Researcher: How can a nanobody grip a site where exposed backbone, aromatic rings and charged side chains sit close together, each needing different chemistry? The target is Prp, the ribosomal processing cysteine protease of Bacillota.

Target sequence: MTSVQFISFAGRLIGFEAWDHTGYAPAGKDIVCAGVSTLVQTTVLGLEKLIGIKVTVNQEKKTGHFYCRIASNTEEEKQVQADFVLHLTYLGLQQIATEYKDYVRVSIKEVEKNEV

Starting nanobody, numbered sequentially like the target: QVQLVETGGGLVQPGGSLRLSCTASGFTFSTSAMNWVRQAPGKGLEWLSGISAYGGIEYYADSVKGRFTISRDNAKNTLYLQMNSLQPDDTAVYFCAKLGPIDYDEDFFPEFSIWGQGTQVTVSS

Co-folded model of the target and the binder:
């Protein structure tokens, strides 16, 4: 089962992390994995190429690990645009999770807020 | 002309309920993440709850989870906070706030670019 966790800060999405494999079919034949991979890669393209945001991306194919976070000091207007793109990806992944419940799980984590 | 206006505060007995409203003007409400923050007498700011711009996704601090419900009506440019099971420790000035730019590396408390004037909530026997 692939887990995808989006990261929210005070209601704005700023990235996501994914891990594990779907386990739907063997590598190269797993349409669920292909769908998830397409959505997350397209998200990075949209952030970088359409909005013009620098993103931090880490990927480890053996574990199915994928990490994406928009860069620190991104302008507010671009943060608002990224929020829309990330919510679109969240909706798409939720549809996959609904159809393939045993293979994909999607969640959101709100960043803890501490007085500094 | 950019403005947030809170209403609905007042005096309530322990265990009571209040509904706060926050009307926005002068900025695009529907694309803004909106939040509630309070300040108890002699204390700092405490983030309570947030709601996403898209999809109505609600977030709560542990201190209010299960008692408070955030909502929004984009057609009316209005943010809401339903507060149930109020206790004396909930006595504070309650602010609505629009989330501003975030520095993701070092921000532990959100920076809000637009604040309301606040509404007083007093919970007392």
């Amino acid at each position: 089962m692939t887990s995808v966790q989006f990261i929210s800060f005070a209601g704005r999405l700023i990235g996501f992390e994914a891990w594990d494999h779907t386990g739907y079919a063997p590598a190269g034949k797993d349409i669920v994995c292909a769908g998830v991979s397409t959505l997350v890669q397209t998200t990075v393209l949209g952030l970088e190429k359409l909005i013009g945001i620098k993103v931090t991306v880490n990927q480890e194919k053996k574990t199915g690990h994928f990490y994406c976070r928009i860069a620190s000091n991104t302008e507010e207007e671009k943060q608002v645009q990224a929020d829309f793109v990330l919510h679109l990806t969240y909706l798409g992944l939720q549809q996959i999770a609904t159809e393939y419940k045993d293979y994909v799980r999607v969640s959101i984590k709100e960043v803890e807020k501490n007085e500094v | 002309q950019v403005q947030l206006v809170e209403t609905g505060g007042g005096l309530v007995q322990p265990g009571g309920s209040l509904r706060l409203s926050c009307t926005a003007s002068g900025f695009t409400f529907s694309t803004s993440a909106m939040n509630w923050v309070r300040q108890a007498p002699g204390k700092g700011l405490e983030w309570l709850s947030g709601i996403s711009a898209y999809g109505g996704i609600e977030y709560y601090a542990d201190s209010v989870k299960g008692r408070f419900t955030i909502s929004r009506d984009n057609a009316k440019n209005t943010l809401y906070l339903q507060m149930n099971s109020l206790q004396p420790d909930d006595t504070a000035v309650y602010f609505c706030a629009k989330l501003g730019p975030i520095d993701y590396d070092e921000d532990f408390f959100p920076e809000f670019s637009i604040w309301g004037q606040g509404t007083q909530v007093t919970v007392s026997s």

Modeller: Every structure and outcome here is computed, not measured. At the start, the binder's CDR2 lies against the target helix bearing H87 and Y90, while CDR3 covers target F9 and R12 and reaches S72.

Researcher: What does the first step, F109L/E111N in CDR3, do?

Modeller: It is computed to be favorable and becomes the running best. Binder E111 has no lasting contact, whereas N111 rests on target F9, as binder F108 now does. Position 109 gives up only a glancing touch on target N114. Better coverage of F9 may explain the gain, though neither mutation is isolated.

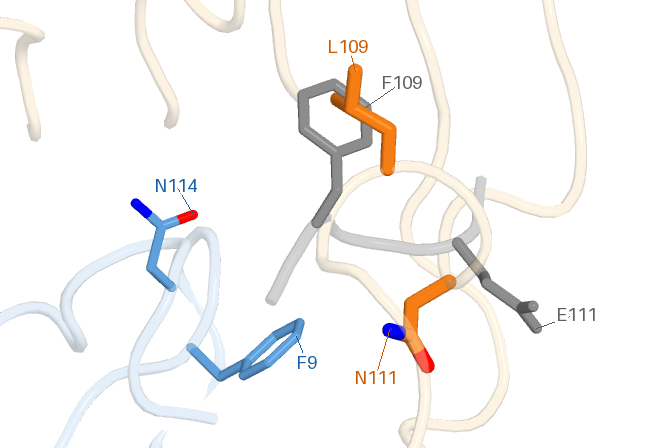
F109L/E111N near target F9 and N114, with old side chains gray, new ones orange and target residues blue. Each close-up shows one of several predicted models, with close polar atoms joined by dashes; the text counts only contacts that most of the models share.

Researcher: And P101G/F108G, in the same loop?

Modeller: The pair is predicted to destabilize the complex. The proline's packing on target E76 goes, as does the ring's on target F9, A10 and K113, and the pose shifts. Glycines offer little surface and probably loosen the loop.

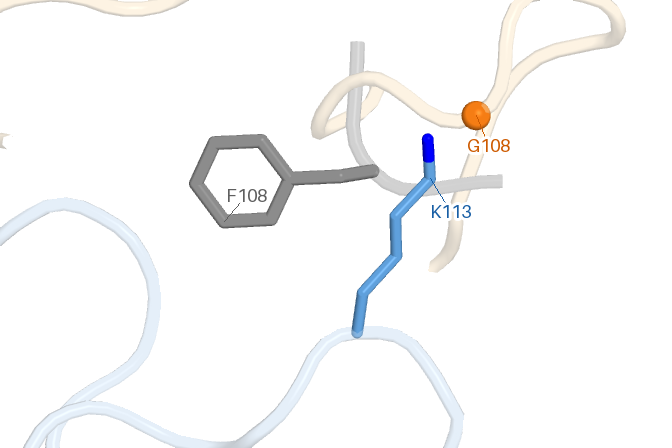
F108G near target K113, with the old binder laid onto the new pose.

Researcher: What about S52Y/I57R in CDR2?

Modeller: That is computed to be strongly unfavorable. Unlike the small serine, Y52 hydrogen-bonds to target S8 and E110, while R57 keeps the isoleucine's partners and bonds to target Y90. But binder N35 and Y54 lose their hydrogen bonds to target A10 and H87, suggesting that the added bulk displaces existing contacts.

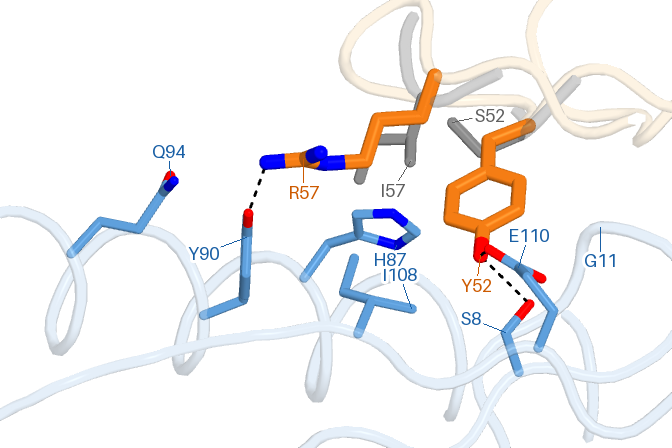
S52Y/I57R among target S8, Y90, I108 and E110.

Researcher: How does Y54F/G55L, also in CDR2, fare?

Modeller: It is predicted to stabilize the complex, and both mutations carry forward. F54 retains the tyrosine's contacts with target D83, F84 and H87, so the hydroxyl looks dispensable. L55 lays nonpolar surface against target H87 and Y90, where glycine makes no stable contact, a plausible source of the gain.

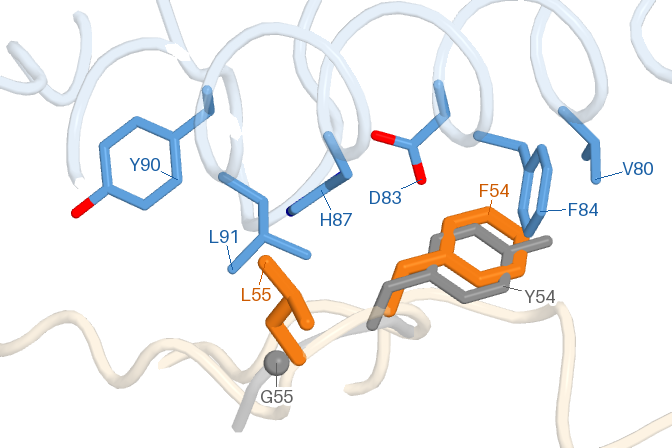
Y54F/G55L beside target D83, F84, H87 and Y90.

Researcher: What follows from G100E/Y104I in CDR3?

Modeller: This step is predicted to destabilize the complex sharply. Binder positions 99 and 100 both lose their backbone hydrogen bonds to target R12, perhaps because that geometry needs glycine. I104 still meets target I14 and I70 but loses the tyrosine's packing on A71 and S72.

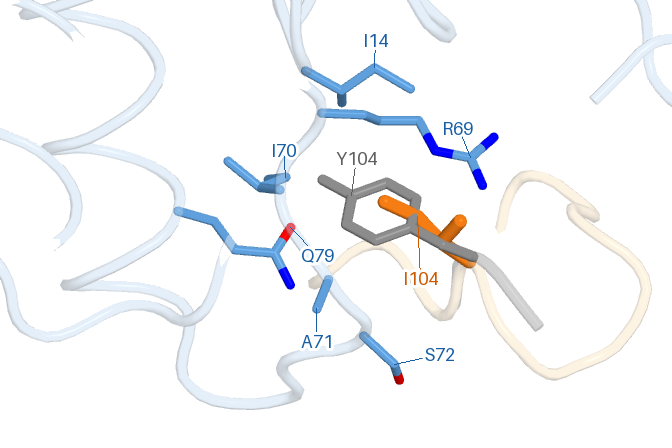
Y104I beside target I14, I70, A71 and S72.

Researcher: And A33D/F54M, across CDR1 and CDR2?

Modeller: It is computed to be highly unfavorable. Like alanine, D33 touches target G11, and it adds a salt bridge to target R12, but it sits near target D83, which probably repels it. M54 loses the phenylalanine's packing on D83 and its backbone bond to target H87.

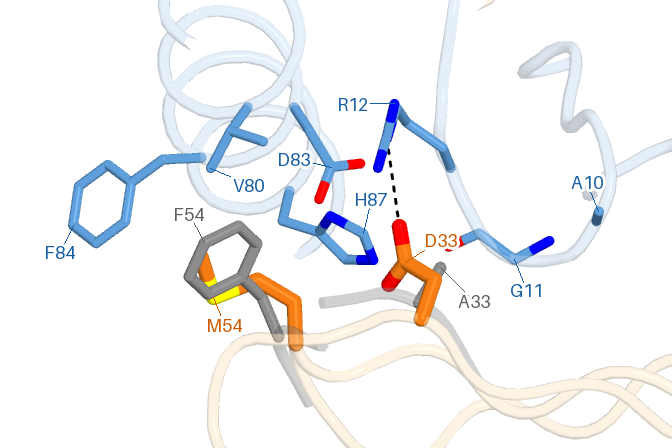
A33D/F54M near target G11, R12, D83 and H87.

Researcher: What does S52R/Y59L do in CDR2?

Modeller: It is predicted to destabilize the complex greatly. R52 gains a salt bridge to target E110, but leucine largely vacates the patch that Y59 covers: target S8, G11, I108 and E110. Binder A33 and N35 also lose their hold on target G11 and A10.

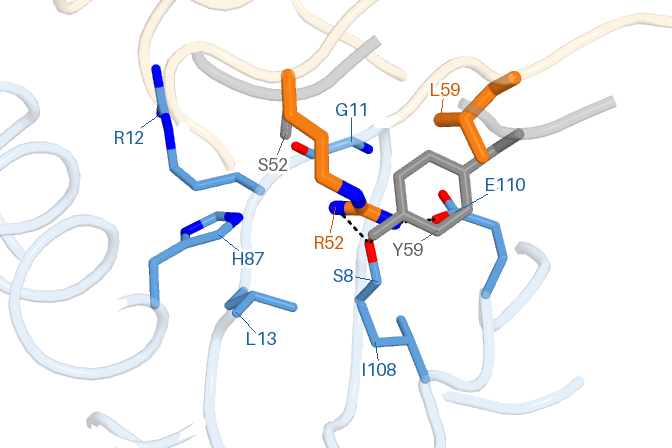
S52R/Y59L among target S8, G11, I108 and E110.

Researcher: And Y59K/P101N, spanning CDR2 and CDR3?

Modeller: Together they are computed to be very unfavorable. K59 bonds to the backbone of target I108 but leaves S8 and G11, while N101 trades packing on target E76 for a bond to Q79. The new polar contacts apparently cannot repay the lost packing.

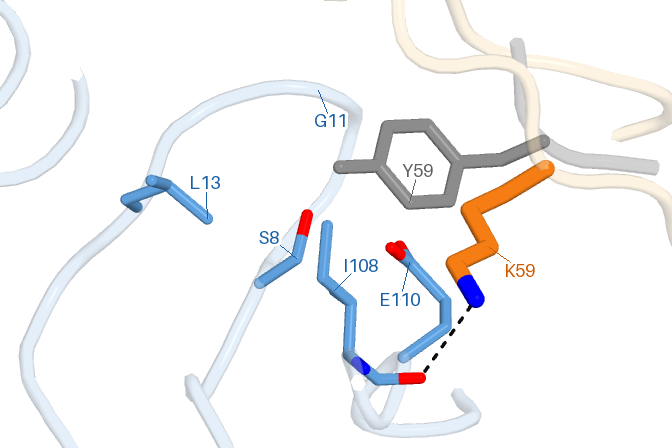
Y59K near target S8, G11, I108 and E110.

Researcher: What about E58T/P110S, in those same loops?

Modeller: This pair is computed to be favorable and joins the running best. Neither new side chain holds the target, and the proline's packing on target F9 and V116 disappears. Binder F108 gains target A10 and K113, and binder S52 settles on target G11, so the effect may be indirect; the contacts give no clear explanation.

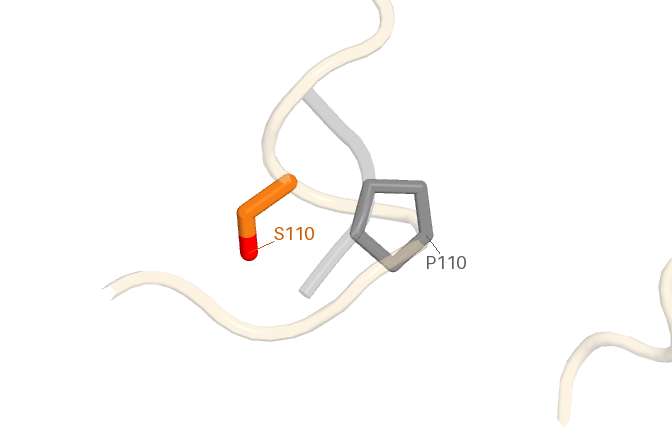
P110S, with the old binder laid onto the new pose and no target residue near enough to draw.

Researcher: How does S52N/Y104V compare?

Modeller: It is predicted to destabilize the complex. N52 bonds to target H87 while binder F54 loses its own bond there. In CDR3, valine reaches target F9 but gives up the tyrosine's packing on I14, R69 and S72 and its bond to the I70 backbone.

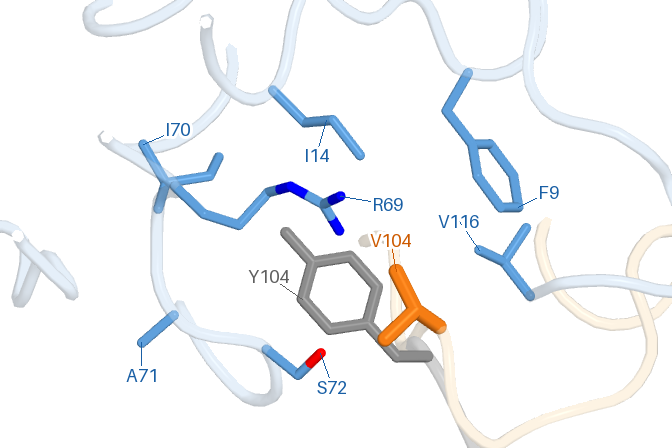
Y104V near target F9, I14, I70 and S72.

Researcher: And T31I/L109F, in CDR1 and CDR3?

Modeller: The step is computed to be about neutral, so the running best stands. I31 packs against target V80, which threonine only grazes, while position 109 has no persistent contact either way.

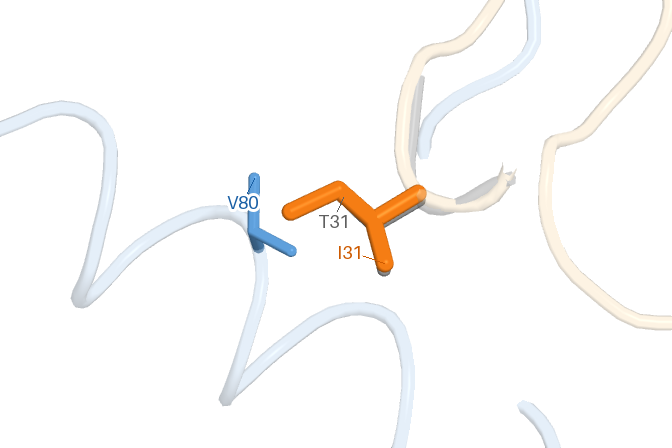
T31I beside target V80.

Researcher: What happens with G100Q/I102G in CDR3?

Modeller: That is computed to be unfavorable. Replacing G100 again coincides with losing both backbone bonds to target R12. Removing the isoleucine also strips packing from target F9 and R12, and its backbone bond to target Q79 goes.

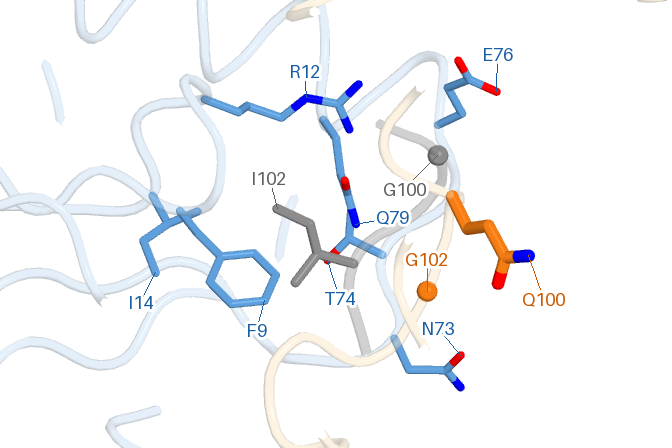
G100Q/I102G near target F9, R12 and Q79.

Researcher: And T31K/L99N, in CDR1 and CDR3?

Modeller: They are predicted to destabilize the complex severely. Position 31 still only brushes target V80. N99 bonds to the target A10 backbone but loses leucine's contacts with F9 and R12, suggesting that this spot suits an aliphatic side chain.

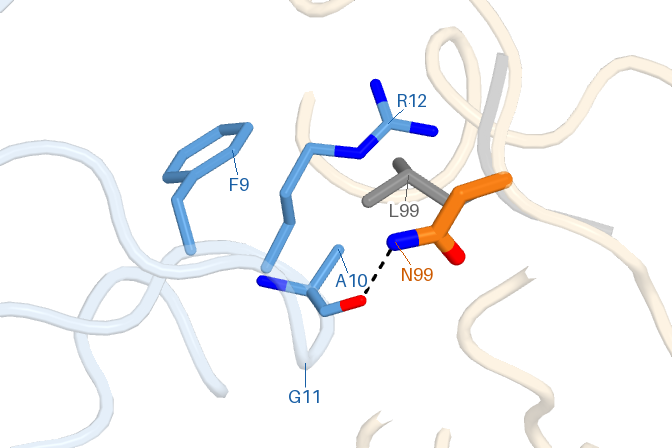
L99N beside target F9, A10 and R12.

Researcher: What about S52N/Y104M?

Modeller: It is computed to be unfavorable. N52 again takes up target H87 as binder F54 loses it, hinting at competition. Methionine keeps target I14 but lacks the tyrosine's bond to the I70 backbone and its packing on R69 and S72.

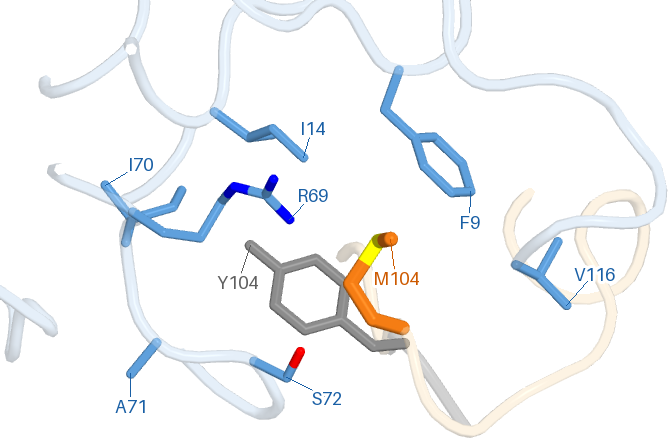
Y104M near target F9, I14, I70 and S72.

Researcher: And L99Y/P101Y in CDR3?

Modeller: The pair is predicted to destabilize the complex strongly. Y99 keeps only target A10, losing F9 and R12, while Y101 leaves target E76 for N73 and T74. The rings may be too large for the loop's fit.

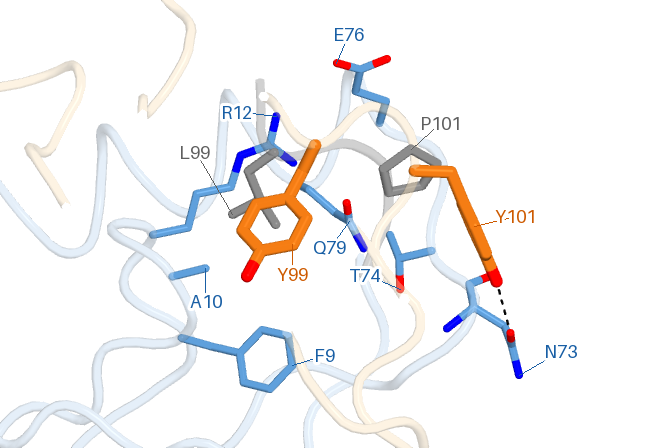
L99Y/P101Y among target F9, A10, R12, N73 and E76.

Researcher: Which design comes out best overall?

Modeller: The one combining Y54F/G55L/E58T/F109L/P110S/E111N, which is computed to be far more favorable than the start, with a confidently predicted interface.

Its sequence: QVQLVETGGGLVQPGGSLRLSCTASGFTFSTSAMNWVRQAPGKGLEWLSGISAFLGITYYADSVKGRFTISRDNAKNTLYLQMNSLQPDDTAVYFCAKLGPIDYDEDFLSNFSIWGQGTQVTVSS

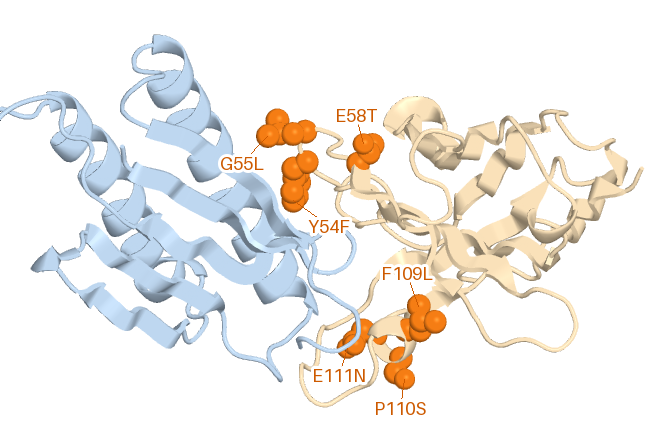
The final complex, with the target pale blue, the binder pale orange and side chains that differ from the start as orange spheres.

Researcher: So what does this target want from a binder?

Modeller: The mutations come in pairs, so individual preferences are inferences. In CDR2, the predictions favor a ring at 54 and leucine at 55 against the target's H87 helix, tyrosine at 59 across its strands, and a small serine at 52. In CDR3, they favor aliphatic L99 and I102 and aromatic F108 around target F9, with N111 alongside, glycine at 100 for backbone bonding to target R12, proline at 101, and tyrosine at 104 to reach the target I70 backbone. They disfavor an acid near target D83, glycine in place of packing side chains, and new hydrogen bonds or salt bridges bought at the cost of existing packing and backbone bonds.